User: My target is a peptidyl-prolyl cis-trans isomerase from Chitinophagaceae, possibly just one domain of it, and I have a 67-residue minibinder.

Target: MNKKQLFLIAAVLSPFLFSSCRKASADACTYTESTLVAPASEVATLQAYVAATHPAAIQHPSGFFYEITTQGTGASPAICSNVLVKYTGYLLNGTKFDENQTGASFVLGQLIVGWQKGLPLLKKGGTMNLFIPPSLGYGANTVGVIPGNSNLIFVIQLIDVQ

Starting binder: GEPLRFMVSLPGREEVEIRSRDEFRAYLRRERARREDFEHLLRHLRLMRPEPREILVRIMEEYLAEQ

Where do they meet?

Advisor: The site includes an aromatic cluster on the target (Y87, F106, W115 and F154), the stretch from S105 to I112, and flanking residues such as Y31, D98 and Y138. Binder L47 packs into the cluster, R46 pairs with target D98, and the binder's first strand lies against target S105 to V107. Every structure and binding effect here is computed, not measured.

User: In the first round, is R53->M something I'd regret ordering?

Advisor: Probably, as predicted binding gets far worse. R53, in the binder's third helix, only grazes target V143, and methionine finds no lasting partner. The binder shifts, with M7 leaving target F106 and V107 and R5 losing a backbone hydrogen bond to target Y31. Arginine's slight contact doesn't explain so large an effect.

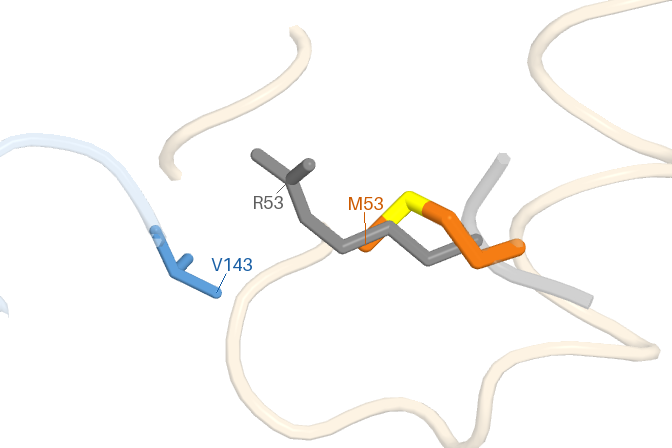
R53->M near target V143, with the old side chain gray, the new one orange and target residues blue. Dashes in these pictures mark polar contacts in a single prediction; a bond that most other predictions lack is treated as absent in the text.

User: How does binding shift, if at all, with E17->S?

Advisor: It shifts downward in the prediction. E17, on the second strand, brushes target N82 and V107, which the shorter serine no longer does. Binder M7 also loses target F106, so the effect may be indirect. The starting binder remains the working design.

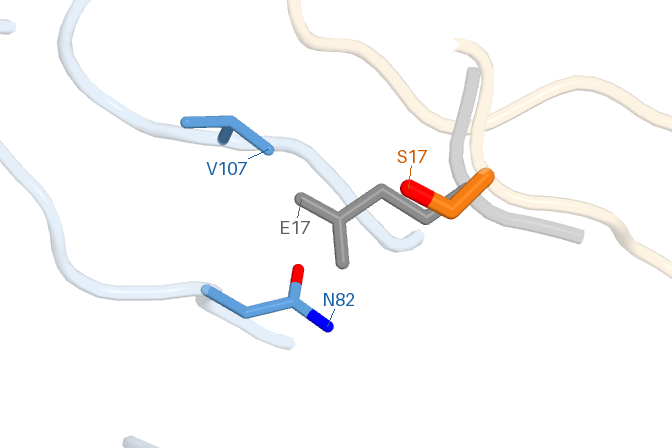
E17->S with target N82 and V107.

User: My colleague thinks M48->V binds more poorly than the working design. Is that true?

Advisor: No, predicted binding is comparable. Both side chains pack against target Q110 from the loop after the second helix, suggesting that methionine's length is unnecessary. Binder H44 gains a hydrogen bond to the target S105 backbone, while R49 loses its packing against target I112. The substitution isn't kept.

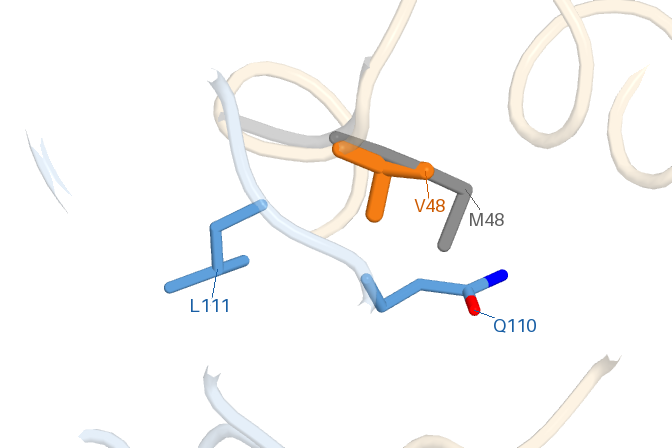
M48->V with target Q110 and L111.

User: Could M7->L boost affinity?

Advisor: Yes, it is predicted to boost binding, and it joins the working design. From the first strand, leucine covers the same target residues as methionine: S105, F106 and V107. Being branched and less flexible, it may fit this largely hydrophobic surface with less freedom to lose.

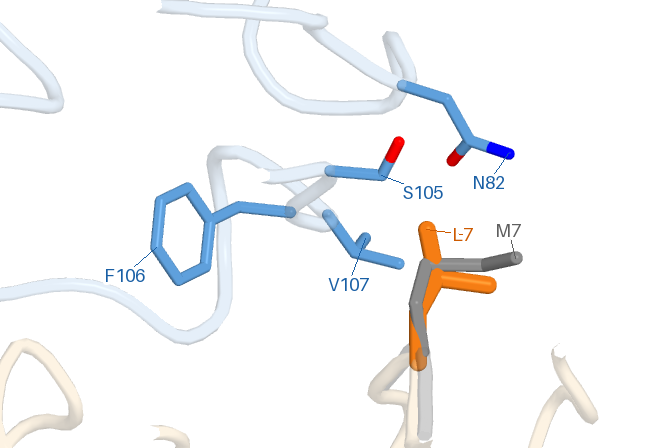
M7->L with target N82, S105, F106 and V107.

User: Would I regret ordering L10->I + M48->V?

Advisor: Probably, since predicted binding gets worse. Loop position 10 has no stable target contact with either side chain, and V48 still meets target Q110. Binder R5 loses its packing on target Y31 and its backbone hydrogen bond to Q110, despite gains elsewhere. Valine was neutral earlier, which casts suspicion on isoleucine, though that was before M7->L.

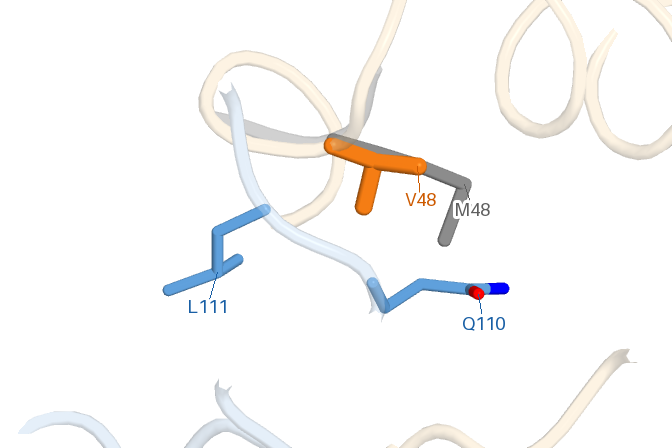
M48->V beside target Q110 and L111.

User: Which way, if any, does P3->K + R46->M move binding?

Advisor: Downward, by prediction. R46, in the second helix, forms a salt bridge with target D98 and a hydrogen bond to the F97 backbone. Uncharged methionine loses both, though it keeps the packing on D98 and the backbone bond to Y138. Near the binder's N-terminus, position 3 trades target Y31 for T30. The lost polar contacts are a plausible cause, but the substitutions aren't separated.

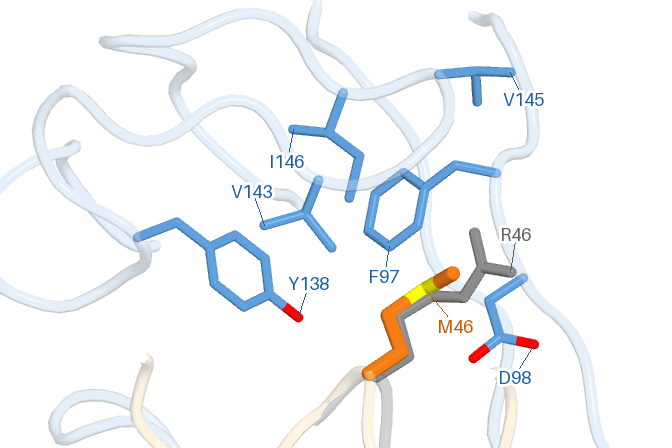
R46->M with target F97, D98, Y138, V143, V145 and I146.

User: Is my colleague right that E15->R + R53->H weakens binding?

Advisor: Yes, predicted binding is far weaker. Loop residue E15 lightly touches target S105, whereas arginine skims L84 and T102 to S105 without settling. H53 loses the faint contact with target V143. The binder moves, pulling L7 off target F106 and R5 off Y31. Either substitution could be responsible, although replacing R53 has been costly before.

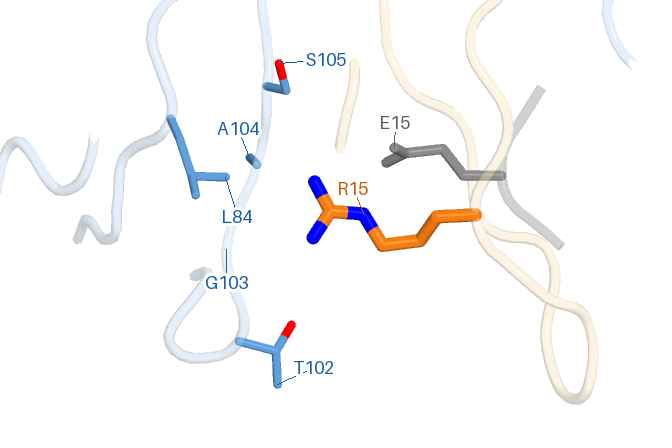
E15->R with target L84, T102, G103, A104 and S105.

User: Could H44->D + R53->H strengthen binding?

Advisor: No, the pair is expected to reduce it. H44, in the second helix, lies lightly against target S105 and F106, while aspartate grazes F106 and Q110. H53 again has no lasting contact. A negative charge may sit poorly beside the phenyl ring, but I can't divide the loss between the two.

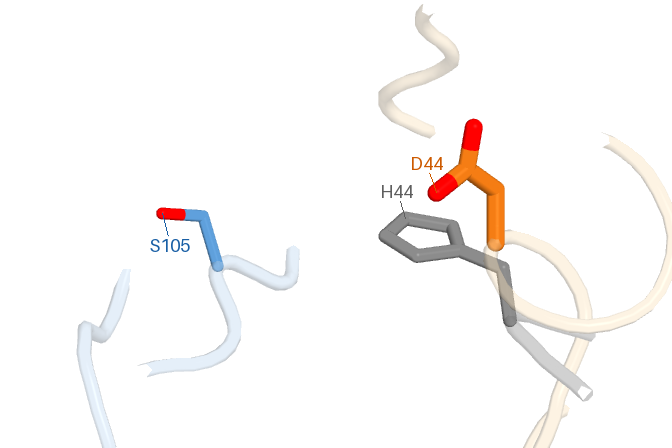
H44->D with target S105.

User: Is P52->I an order I'd regret?

Advisor: Not really, as predicted binding is unchanged. Early in the third helix, isoleucine packs against target Q110 as proline does, and binder R49 gains a hydrogen bond to the target G109 backbone. Either nonpolar side chain seems to serve in this design, and proline stays.

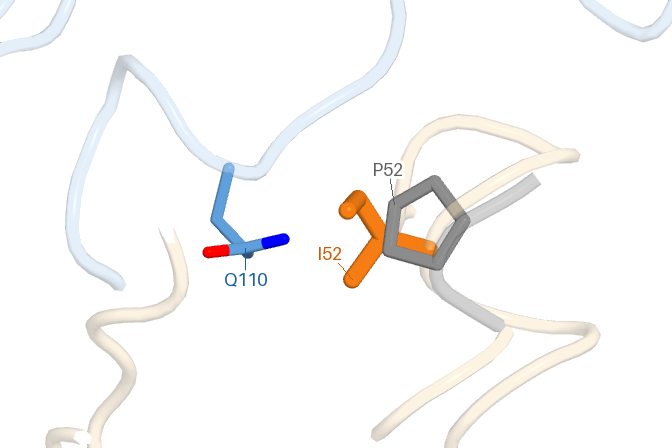
P52->I with target Q110.

User: How does binding respond to F38->L + M48->V?

Advisor: It shifts upward in the prediction, and both enter the working design. Position 38, in the second helix, has no persistent target contact before or after, and V48 keeps target Q110. Binder H44 and R49 gain hydrogen bonds to the target backbone at S105 and G109. Leucine might adjust the binder's own packing, but it isn't tested alone, so the credit belongs to the pair.

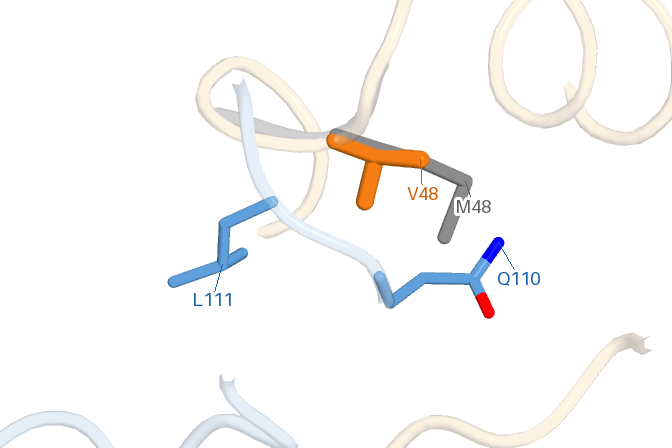
M48->V next to target Q110 and L111.

User: My colleague expects P52->I to weaken this updated design. Do you agree?

Advisor: Yes, predicted binding falls sharply. Isoleucine now reaches target Y31 as well as Q110, binder F6 and R49 also settle against Q110, and the binder changes position. The added contacts don't explain the drop. A substitution that is harmless in one design can evidently be costly in a close relative.

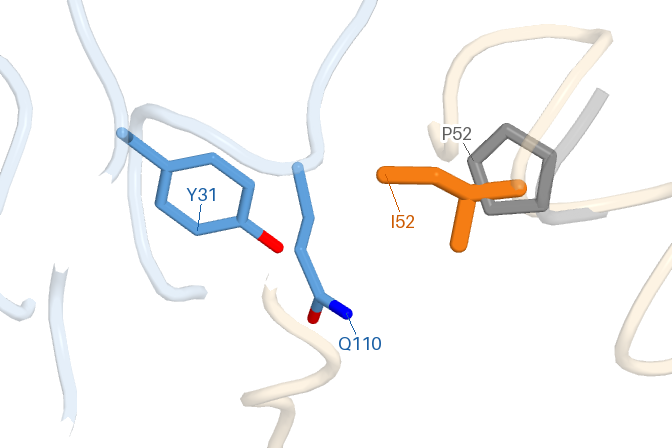
P52->I with target Y31 and Q110.

User: Could H44->S + R49->L raise affinity?

Advisor: No, it is predicted to reduce binding greatly. Serine gives up histidine's hydrogen bond to target S105 and most of its contact with F106. In the loop, L49 keeps the backbone bond to target Q110 and packs on Q110, L111 and I112, but loses arginine's bond to G109. The binder shifts and P3 leaves target Y31. Extra hydrophobic contact apparently doesn't make up for these losses.

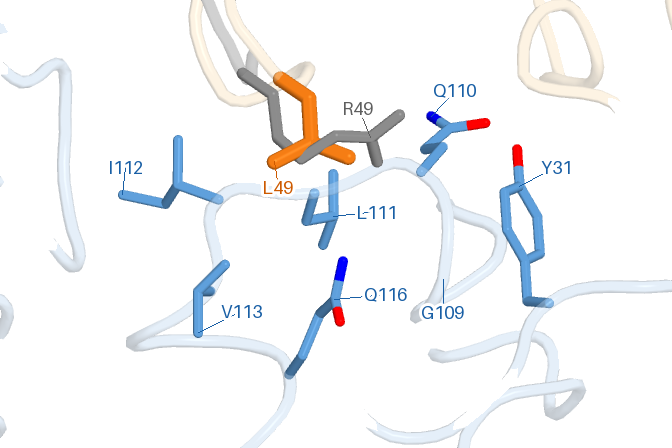
R49->L with target Y31, G109, Q110, L111, I112, V113 and Q116.

User: Would I regret E54->P?

Advisor: Probably, because predicted binding gets far worse. Neither residue holds a target contact, but proline lacks the backbone NH used in helical hydrogen bonding and may distort the third helix. That would fit nearby P50 losing target Y138 and R49 losing its bond to target G109.

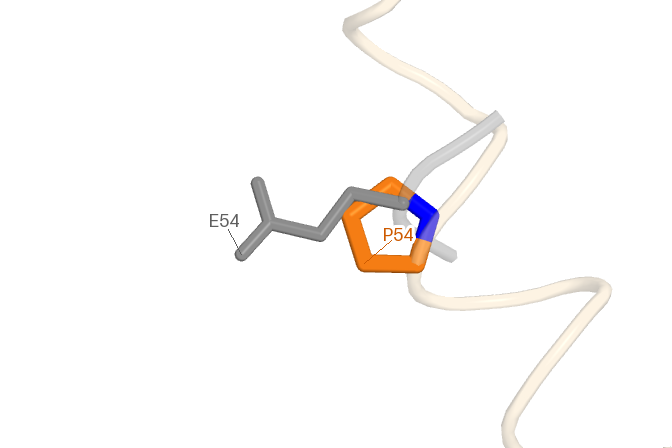
E54->P, with no target residue close enough to be drawn.

User: What shift, if any, comes with F6->N + R46->L?

Advisor: A large downward one, by prediction. Leucine adds packing against target V143 and I146 but, like methionine, forfeits the D98 salt bridge and F97 hydrogen bond. On the first strand, N6 packs against target Q110, while binder R5 loses its backbone bond there. Both R46 replacements point toward a need for arginine's charged tip, though each comes with another substitution.

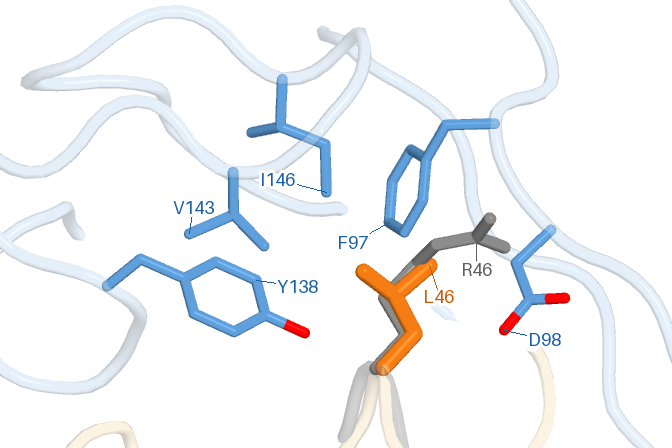
R46->L with target F97, D98, Y138, V143 and I146.

User: Does F6->L bind more poorly, as my colleague believes?

Advisor: No, it is predicted to bind more strongly, and it is carried forward. Phenylalanine only brushes target V107 and Q110, whereas leucine packs against Q110. Asparagine reached Q110 too, so leucine's compact, nonpolar shape may matter beyond the contact itself. Binder R49 loses its bond to target G109, which therefore seems dispensable.

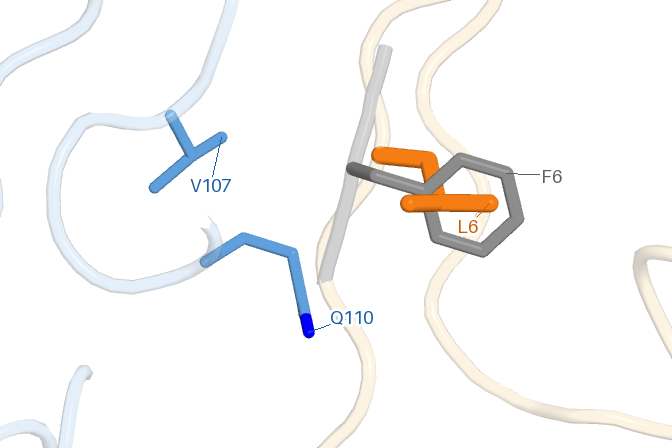
F6->L with target V107 and Q110.

User: Could L4->I + R5->E give a boost?

Advisor: No, predicted binding stays level, so neither is kept. In the N-terminal loop, position 4 still grazes target Y31 and Q110. Despite the reversed charge, E5 keeps arginine's packing on target Y31 and V107 and its backbone bond to Q110. Position 5 seems to work through its backbone and the nonpolar part of its side chain.

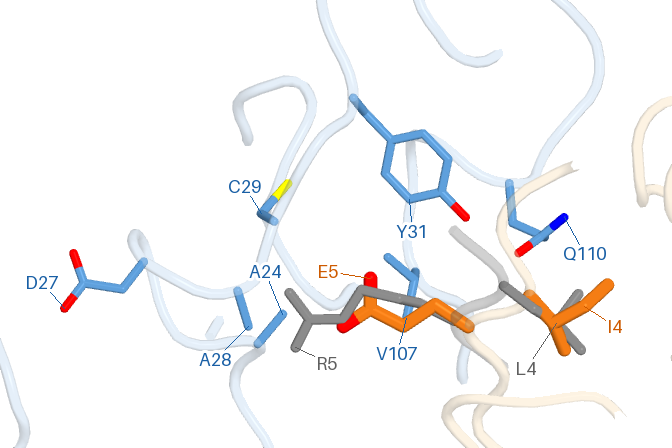
L4->I + R5->E with target A24, D27, A28, C29, Y31, V107 and Q110.

User: Is H44->T one I'd regret?

Advisor: Probably, as predicted binding gets worse. Threonine loses the hydrogen bond to the target S105 backbone and only skims F106. This isolates position 44 and agrees with the aspartate and serine rounds: histidine seems to offer both the reach to bond and a ring to pack.

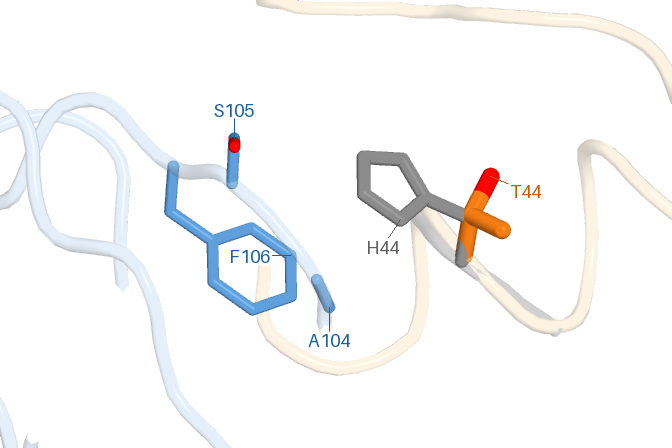
H44->T with target A104, S105 and F106.

User: Does binding move with P3->K + R19->H?

Advisor: It doesn't shift in the prediction, and the working design stands. K3 keeps proline's backbone hydrogen bond to target Y31. Loop residue R19 loses its salt bridge with target D27, which histidine hardly touches, so that bridge seems optional. Tolerance of K3 here also hints that R46->M caused the earlier loss.

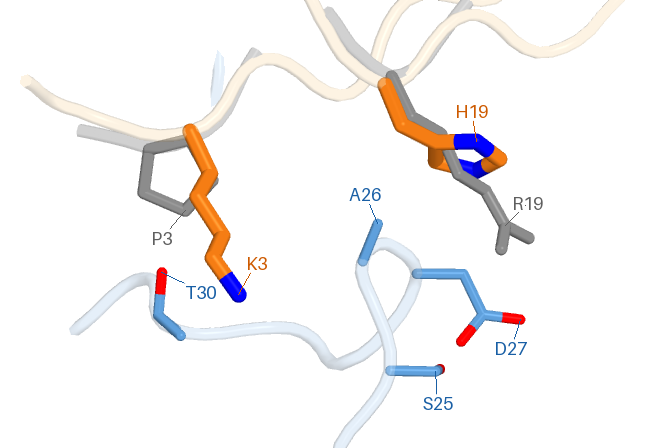
P3->K + R19->H with target S25, A26, D27 and T30.

User: My colleague thinks L47->W + R49->F binds more poorly. What is your view?

Advisor: Your colleague is right as far as the prediction goes: it is far worse, and no reliable bound arrangement emerges. Beforehand, L47 nestles among target Y87, F106, W115 and F154 and bonds backbone to backbone with I112, while R49 does so with Q110 and packs on L111. The new contacts are unknown. Two bulky rings may overcrowd this loop, but neither can be blamed alone.

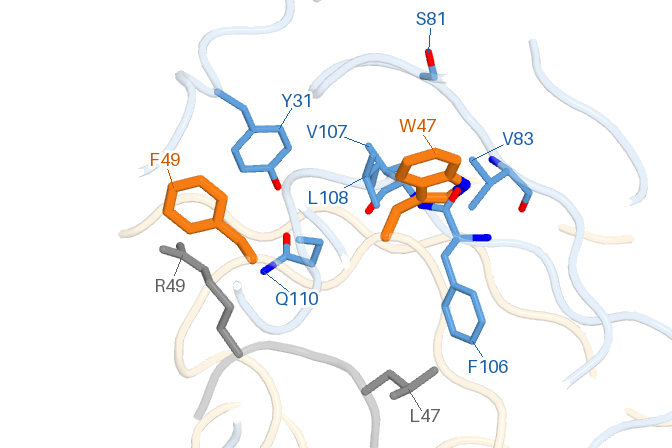
L47->W + R49->F laid onto the earlier design's pose, with target Y31, S81, V83, F106, V107, L108 and Q110.

User: Which design comes out best?

Advisor: The one carrying F6->L + M7->L + F38->L + M48->V. It has a confidently modelled interface and is predicted to bind far better than the start.

Final binder: GEPLRLLVSLPGREEVEIRSRDEFRAYLRRERARREDLEHLLRHLRLVRPEPREILVRIMEEYLAEQ

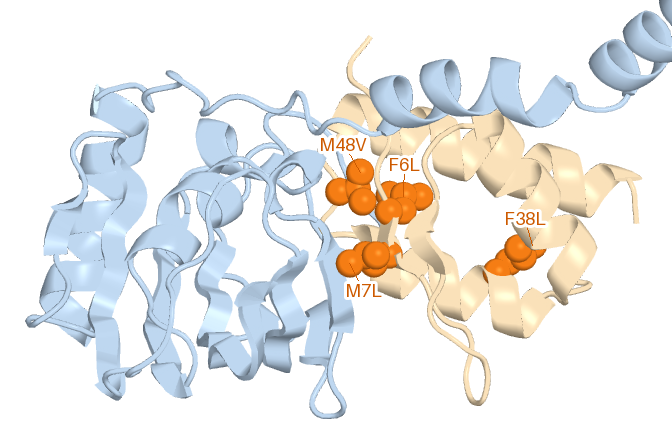
The whole final complex, with the target pale blue, the binder pale orange and side chains that differ from the start as orange spheres.

User: So what does this target want from a binder?

Advisor: The predictions favor a central segment with L47 in the target's aromatic cluster and backbone hydrogen bonds from binder positions 47 and 49 to target I112 and Q110. Around it, they favor arginine at 46 for target D98 and F97, and histidine at 44 for target S105 and F106. On the first strand, leucines at 6 and 7 suit target Q110 and the S105 to V107 surface. Valine at 48 is favored together with leucine at 38.

Binder positions 3, 4, 5 and 19 look more forgiving. The predictions argue for keeping E17, R49, P52 and R53, and against shorter side chains at 44, proline at 54, or large aromatics at 47 and 49 together. They also discourage trading arginine for a hydrophobic side chain at 46, 49 or 53, although only 53 is tested alone.